# Reshaping a nanobody against cobyrinic acid a,c-diamide synthase

Let's begin with the surface our nanobody covers. It belongs to a bacterial cobyrinic acid a,c-diamide synthase, and it is a patch of helices and loops where charged side chains, greasy ones and exposed backbone lie close together. Every structure and outcome here is predicted by a model, and none is measured.

Here is the target: MNTFIHIYKRFYIMSLKIITFANHKGGVSKTTSTASIGACMARMGKKVLLIDLDGQANLTLYFIPNEDEVQTSIFDSLVDGAPLLVKHIRENLDLVPSSLEMASAEIALTNLLAREQLLSRLLEPVKQNYDYILIDCPPSLGIVTTNAFLAADEIIVPMTPELLPLKGMRMLDSFVSTLQRVKPNLRLGGVFIARFNHRKLNKVVEQAVKSRYETITMQTRIRENIALAESAGSGQSIFEYDPQSNGAKDYQALTEEIISRNQ

And here is the starting nanobody: EVQLVESGGGLVQAGGSLRLSCAASGSISSIRSMGWYRQAPGKQRVVVASINSRGSTYYSNSVKGRFTISRDNAKNTVYLQMNSLKPEDTAVYYCWLLDRSLNSYWGQGTQVTVSS

Modelled complex:
């Protein structure tokens, strides 16, 4: 009895996974995926921290629609050394909010020592509190995204089924390769298609993605679903807003796939 | 190597006061912030208060108005004045230092127990 309890505690403590959701191209459902996967993990009993690094603060506004409730943000921690301000959102789900000042982060961080590693260091005080940390980064390949990648154990890339998805992915692949010189274990851990429908172009793009990324292509795809957009506007997760929607079913399946790959 | 030594913990009645101090020593290059985290029994470690090199302070909502953080730059020492203590303030309090490169350093912790 005591041996099994001790082994279980050690395994649980060592299971923290930090995941960055990234694509340098905007409008690829990155924020919706971060919010939905995080909410799903929390509903499954995982302790989850969401981190919003984007100056548009869409992940923050998703859960905290009243901007007056955000007094300090990730920007204050990166620039002024404030501790991470963690907001409780739902059972097992916490958020570090962003703010508009993050749009100026490239300039503000220029003079800081170790400016590529700031987020990973800021996470140290809070890491032991969570099973998963999910980072929503801006659609750029600058210093903020570098911070998100260097803090992460793996990168998951949502894609929409557009004509030129693989051209943009070559830039992301090169960026990851560059960062592997600093963090050799950094990897592209998953690629999945969001806003999928049954038009021919979607299937052509899906096959191209599967051919390029093989085993890191996730089996689950997220179907186009109006309830996902409506839930974001309502401040509710898809599981609260419309638990029977295709969006809820697809994000449930995707989250289970992500968790099973980390075991 | 940076070393942090806390003092001032103990047992106090609800409504009472305690003053924690934390002295930093060793190879201190540049201090970005100092402060306090706490961990209650069965709970997660959370921030209490911090003060940066320019004197800007942060307080968690649970302690705002009751706790005051201050710093003596000449001594590399941070203080936490804890007034109007409540049983829910019972925790191990850890001194925290953030250097110029955002590396975190921790004290060993000091117990604060507030009896009702």
């Amino acid at each position: 009895m005591n041996t099994f309890i001790h082994i279980y505690k050690r395994f649980y403590i060592m299971s923290l996974k930090i995941i960055t959701f990234a694509n340098h191209k905007g409008g690829v459902s990155k924020t919706t995926s971060t919010a939905s996967i995080g909410a799903c993990m929390a509903r499954m009993g995982k302790k989850v921290l969401l981190i919003d690094l984007d100056g548009q603060a869409n992940l923050t506004l998703y859960f905290i629609p009243n901007e007056d409730e955000v007094q300090t943000s990730i920007f204050d921690s990166l620039v002024d050394g404030a501790p991470l301000l963690v907001k409780h959102i739902r059972e097992n789900l916490d958020l570090v909010p962003s703010s508009l000042e993050m749009a100026s982060a490239e300039i503000a961080l220029t003079n800081l020592l170790a400016r590529e590693q700031l987020l990973s260091r800021l996470l140290e005080p809070v890491k032991q509190n969570y099973d998963y940390i999910l980072i929503d980064c801006p659609p750029s390949l600058g210093i903020v995204t570098t911070n998100a990648f260097l803090a992460a154990d793996e990168i998951i890339v949502p894609m929409t089924p557009e004509l030129l998805p693989l051209k943009g992915m070559r830039m992301l692949d090169s960026f990851v390769s560059t960062l592997q010189r600093v963090k050799p274990n950094l990897r592209l851990g998953g690629v999945f298609i969001a806003r999928f429908n049954h038009r021919k172009l979607n299937k052509v793009v899906e096959q191209a993605v599967k051919s390029r990324y093989e085993t890191i292509t996730m089996q689950t795809r997220i179907r186009e679903n109006i309830a996902l957009a409506e839930s974001a506007g309502s401040g509710q997760s898809i599981f609260e807003y419309d638990p029977q929607s295709n969006g809820a079913k697809d994000y449930q399946a995707l989250t289970e796939e992500i968790i099973s790959r980390n075991q | 190597e940076v070393q942090l030594v806390e003092s001032g913990g103990g047992l106090v009645q609800a409504g009472g006061s305690l003053r924690l101090s934390c002295a930093a020593s060793g190879s201190i290059s540049s201090i970005r912030s100092m402060g306090w985290y706490r961990q209650a029994p069965g709970k997660q470690r959370v921030v209490v208060a911090s003060i940066n090199s320019r004197g800007s302070t942060y307080y968690s909502n649970s302690v705002k108005g009751r706790f005051t953080i201050s710093r003596d730059n000449a001594k590399n020492t941070v203080y936490l004045q804890m007034n109007s203590l409540k049983p829910e303030d019972t925790a191990v309090y850890y001194c925290w230092l953030l250097d110029r490169s955002l590396n975190s350093y921790w004290g060993q912790g000091t117990q604060v127990t507030v009896s009702s």

We number each chain sequentially, without an antibody numbering scheme. At the outset, the binder's CDR1 and CDR2 meet the target's V79 to L85, CDR3 reaches toward L113, L118, R121 and L122, and the framework rests against P83, P125 and N129. Each candidate makes replacements in the best design so far and is compared with it. The replaced residues are always the binder's.

## Y58->R and N103->I

We start with Y58->R and N103->I, and the modelled interaction gets much weaker. Y58, in CDR2, lies against the target's P83 and L85, while N103, in CDR3, touches R121. The candidate has no reliable placement, so we cannot read new contacts or blame either replacement.

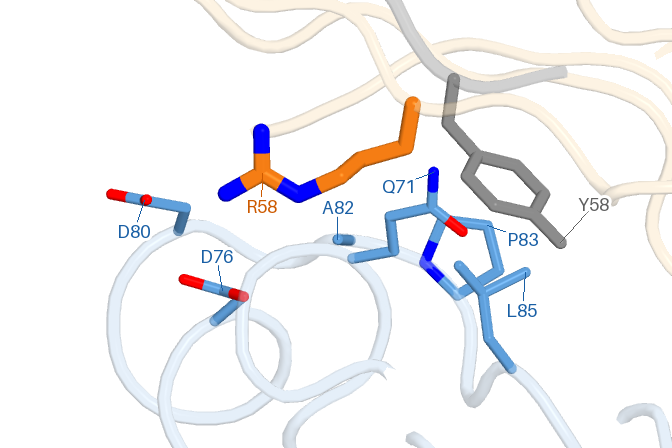
Y58->R near the target's P83 and L85, with the old side chain gray, the new one orange and target residues blue. Throughout, dashed lines are the polar contacts of just the one model drawn; the description keeps to bonds found in a majority of the models.

## R32->G and S101->D

For R32->G with S101->D, the predicted effect is strongly negative. In CDR1, R32 hydrogen-bonds to the target's V79 backbone and leans on D80; in CDR3, the backbone of S101 bonds to R121. Glycine removes a side chain that makes contacts, which may matter, but the model finds no trustworthy arrangement to inspect.

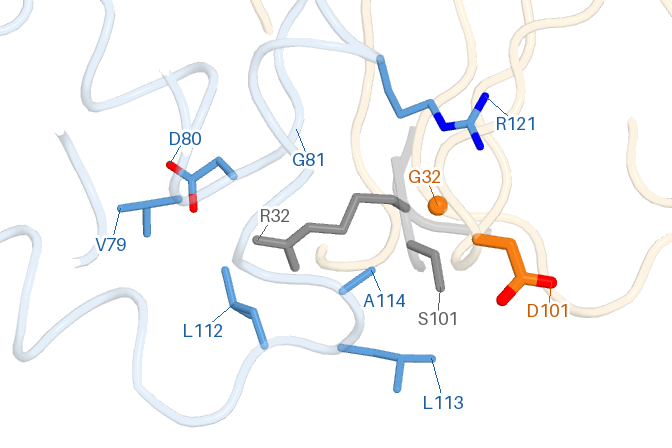
R32->G and S101->D with the target's V79, D80 and R121.

## N52->H and Y58->L

Pairing N52->H with Y58->L makes the modelled interaction far weaker. N52, in CDR2, hydrogen-bonds to the target's D80 backbone. A bulkier histidine may miss that bond, and leucine lacks the flat face Y58 offers P83. With the docking uncertain, both remain guesses.

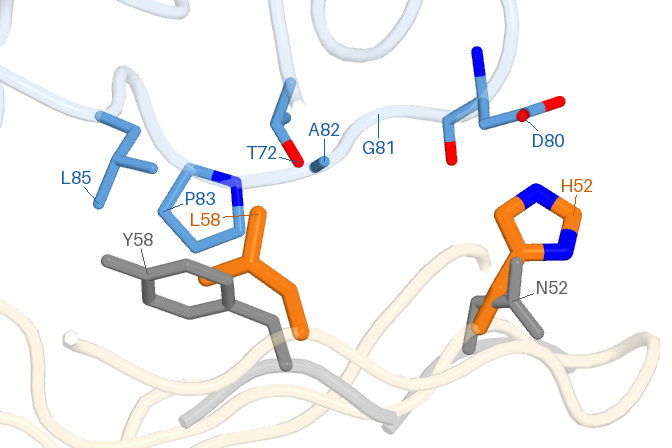
N52->H and Y58->L beside the target's D80, P83 and L85.

## W96->T and R100->W

Now take W96->T and R100->W, both in CDR3: the predicted effect is sharply negative. W96 covers the target's P83, and R100 touches L113. Threonine probably leaves much of that proline uncovered, though no dependable complex emerges to confirm it.

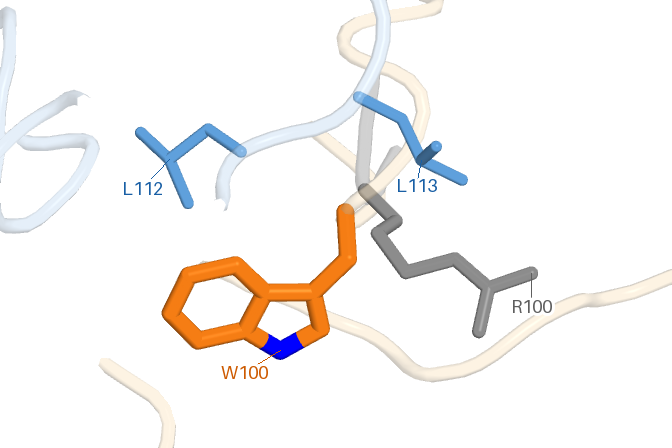
R100->W near the target's L112 and L113.

## R32->Y and S104->Y

With R32->Y and S104->Y, the modelled interaction weakens greatly. S104, in CDR3, only grazes the target's R121, E124 and P125, while R32 holds the V79 backbone. Both sites receive an aromatic ring, but the binding geometry becomes doubtful and the cause stays open.

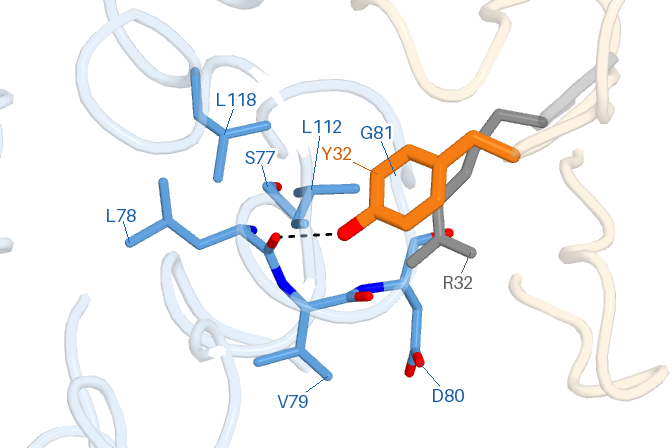
R32->Y near the target's V79, D80 and G81.

## R32->Y and R100->P

Combine R32->Y with R100->P, and the predicted effect is negative. Tyrosine keeps the bond to the target's V79 backbone and the contact with D80, and adds G81. Proline gives up L113. So tyrosine can fit at 32, and the cost may come from proline constraining CDR3, though neither is tested alone.

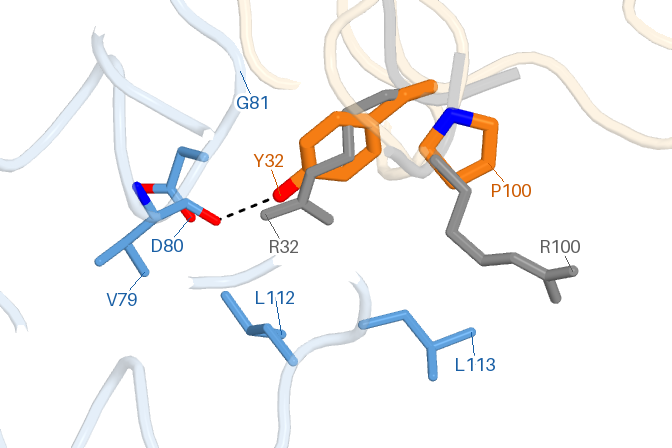
R32->Y and R100->P with the target's V79, D80, G81 and L113.

## S50->A and R54->D

Next come S50->A and R54->D in CDR2, and the modelled interaction gets much weaker. S50 touches the target's P83, and R54 forms a salt bridge with D80. No credible placement remains, but putting an acid opposite an acid makes repulsion a natural suspect.

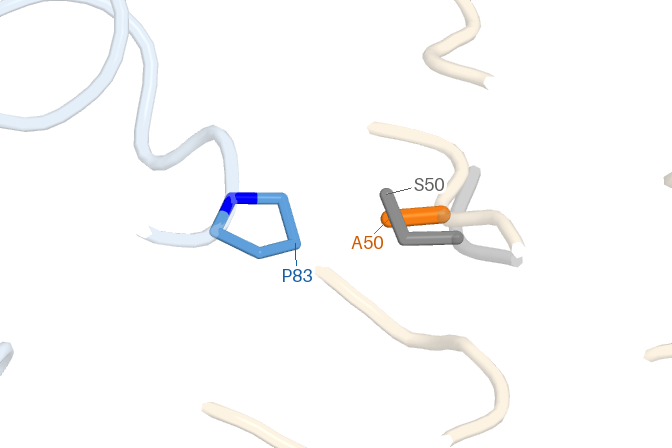
S50->A beside the target's P83.

## S33->R and Y58->I

S33->R together with Y58->I has a large negative predicted effect. The small S33, in CDR1, hydrogen-bonds to the target's G81 backbone. Arginine may crowd that spot, while isoleucine removes the ring over P83 and L85. The model cannot settle on a complex.

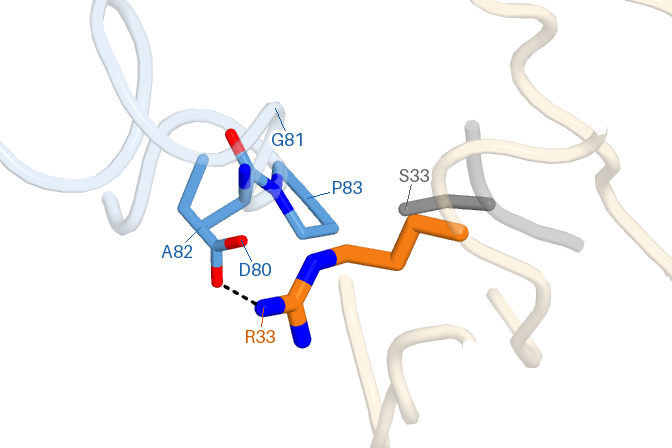
S33->R near the target's D80, G81 and P83.

## S33->G and Y58->F

What about S33->G with Y58->F? The modelled interaction becomes far weaker, and its geometry unreliable. Each replacement removes a hydroxyl, and serine's is the likely partner of the target's G81 backbone. Keeping an aromatic ring at 58 is not enough in this pairing.

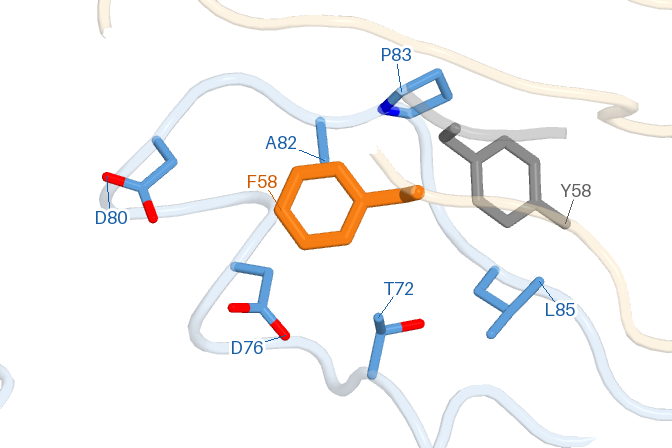
Y58->F near the target's D76, D80, P83 and L85.

## S56->K and R100->A

With S56->K and R100->A, the modelled interaction gets stronger. S56, in CDR2, has no lasting contact, whereas lysine forms a salt bridge with the target's D80. Alanine barely brushes L113, where arginine rested. The new charge pair plausibly explains the gain, although the replacements arrive together. We carry both forward.

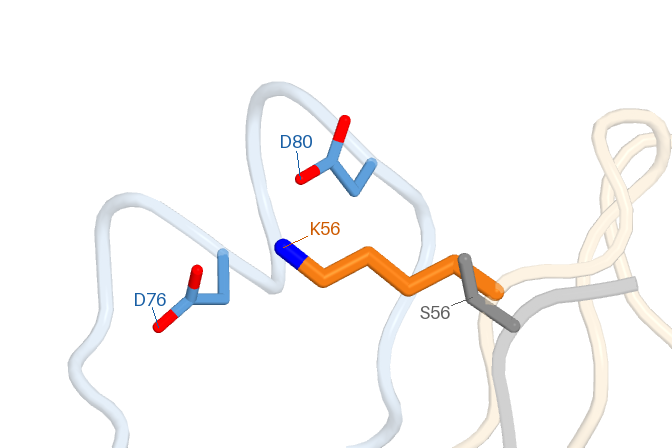
S56->K with the target's D76 and D80.

## L102->I and S104->R

For L102->I and S104->R, the predicted effect is heavily negative. L102, in CDR3, nestles among the target's L118, R121 and L122. Isoleucine branches closer to the backbone and may fit poorly, while arginine at 104 could repel R121. Without a reliable structure, we cannot choose between these ideas.

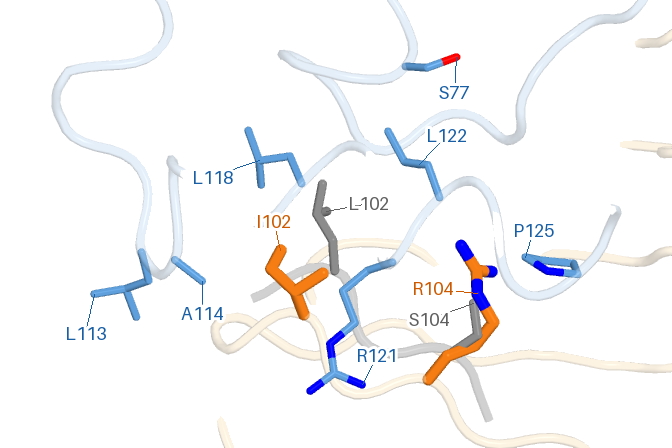
L102->I and S104->R near the target's L118, R121, L122 and P125.

## S101->R and L102->M

We try S101->R with L102->M, and the predicted effect is positive. Arginine keeps the backbone bond to the target's R121 and adds contact with A114. Methionine retains leucine's partners and also reaches L78. Longer side chains seem to cover more of this largely hydrophobic patch, and both join the best design so far.

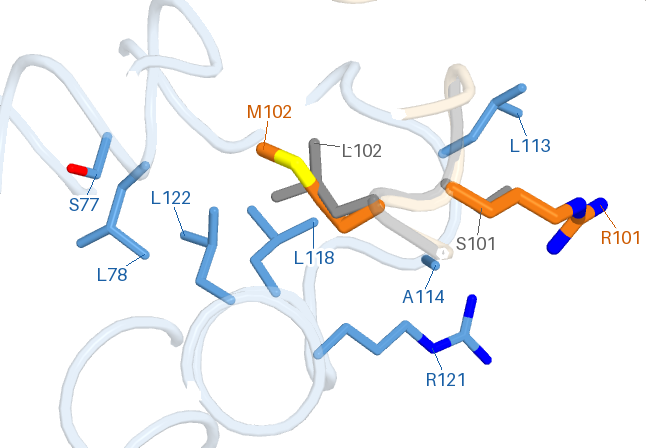
S101->R and L102->M with the target's L78, A114, L118, R121 and L122.

## S33->E and S104->Y

Under S33->E and S104->Y, the modelled interaction gets weaker. Glutamate touches the target's G81 but loses serine's hydrogen bond, while tyrosine settles against E124 and P125. Elsewhere, the binder's R32 gains G81, but N52 loses its bond to D80, K64 its bond to Q71, and Y58 its contact with L85. The added packing apparently cannot make up for these losses.

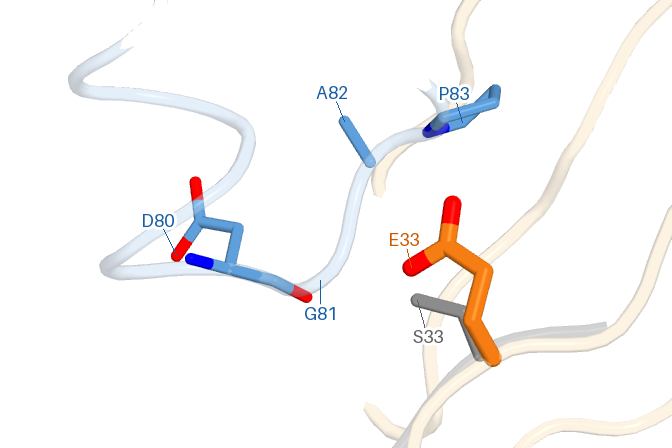
S33->E near the target's D80 and G81.

## R32->N and S104->V

R32->N with S104->V gives a strongly negative predicted effect. In the best design so far, R32 bonds to the target's V79 backbone and touches L112, while S104 skims R121 and P125. Asparagine may be too short to reach, but the placement is too uncertain to tell.

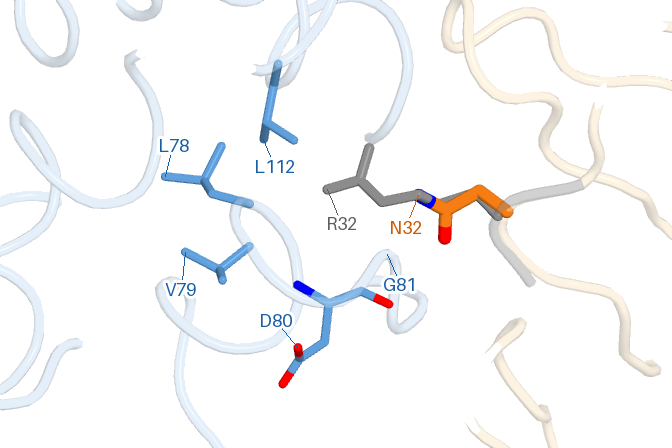
R32->N near the target's V79, D80 and L112.

## Y58->R and R101->W

Bring in Y58->R and R101->W, and the modelled interaction weakens a great deal. By now Y58 lies against the target's T72, D76, A82 and L85 and hydrogen-bonds to D80. Arginine forms salt bridges with D76 and D80 but leaves the others. Tryptophan keeps the contacts at 101 and adds L113. Meanwhile, the binder's V47 loses L85, and N52 its bond to D80. New salt bridges, it seems, need not repay lost packing.

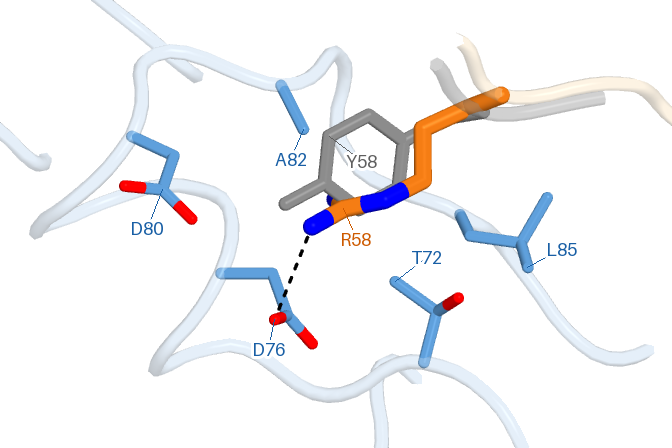
Y58->R with the target's T72, D76, D80, A82 and L85.

## R32->Q and M102->F

With R32->Q and M102->F, the modelled interaction grows stronger. Glutamine trades the target's V79 and L112 for a hydrogen bond to the D80 backbone. Phenylalanine keeps methionine's partners and adds G81, perhaps filling the space more fully. The binder's Y37 loses P83 and K64 loses Q71, yet the pair comes out ahead, and we keep it.

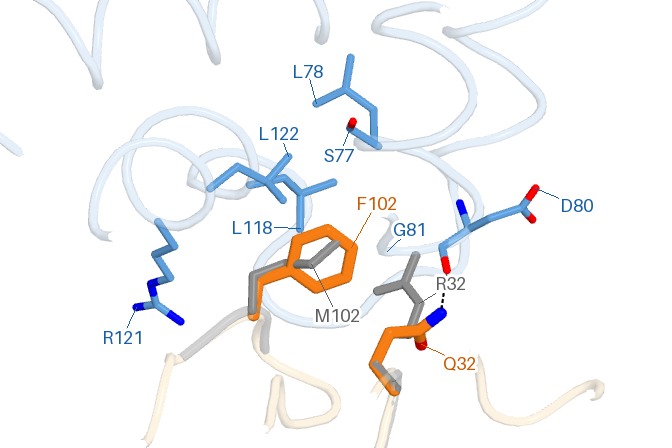
R32->Q and M102->F with the target's L78, D80, G81, L118, R121 and L122.

## S33->D and F102->P

For S33->D with F102->P, the predicted effect is markedly negative. Aspartate touches the target's G81 without serine's hydrogen bond. Proline stays by L118, gains A114 and a backbone bond to R121, but abandons L78, G81 and L122. Among other shifts, the binder's W96 picks up L122, while Q32 and Q44 lose hydrogen bonds. An underfilled hydrophobic patch probably contributes.

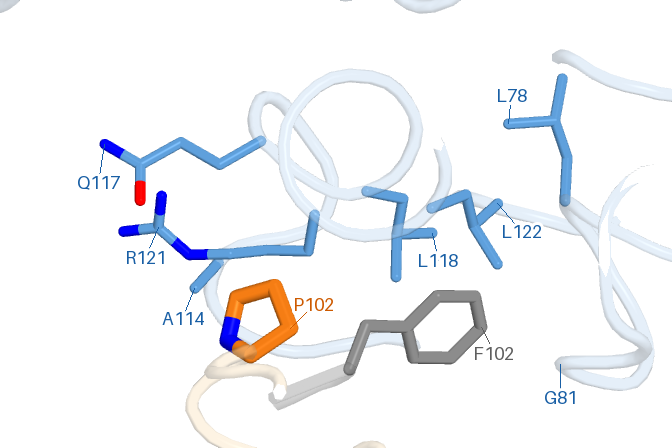
F102->P near the target's L78, G81, A114, L118, R121 and L122.

## R32->Q, S56->K, R100->A, S101->R and L102->F together

The best design overall carries these five replacements. Its modelled interaction is much stronger than the starting nanobody's, and its interface is predicted with confidence.

Here is its sequence: EVQLVESGGGLVQAGGSLRLSCAASGSISSIQSMGWYRQAPGKQRVVVASINSRGKTYYSNSVKGRFTISRDNAKNTVYLQMNSLKPEDTAVYYCWLLDARFNSYWGQGTQVTVSS

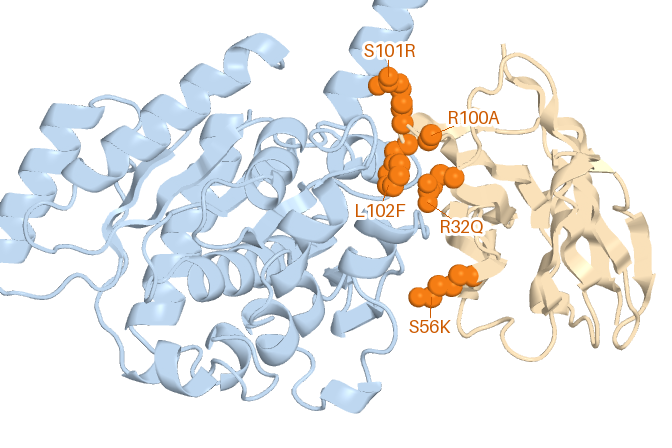
The whole final complex, with the target pale blue, the binder pale orange and side chains that differ from the start as orange spheres.

So what does this target want? Remembering that every replacement comes with a partner, the predictions favor positive charge facing its D76 and D80: the binder's R54 pairs with D80, and K56 with both. They favor hydrogen bonds to its D80 and G81 backbone, supplied by Q32, S33 and N52. They also favor a large hydrophobic side chain at binder position 102, against the target's L78, L118 and L122, with R101 alongside covering L113 and A114. Alanine suffices at 100.

Keep the binder's Y58, with its ring and hydroxyl, along with W96 over the target's P83, and Y37 and W106 over P125. Be wary of an acid at 54, proline at 100 or 102, and replacements at 33, 58 or 104, since every candidate carrying one of these is predicted to bind more weakly.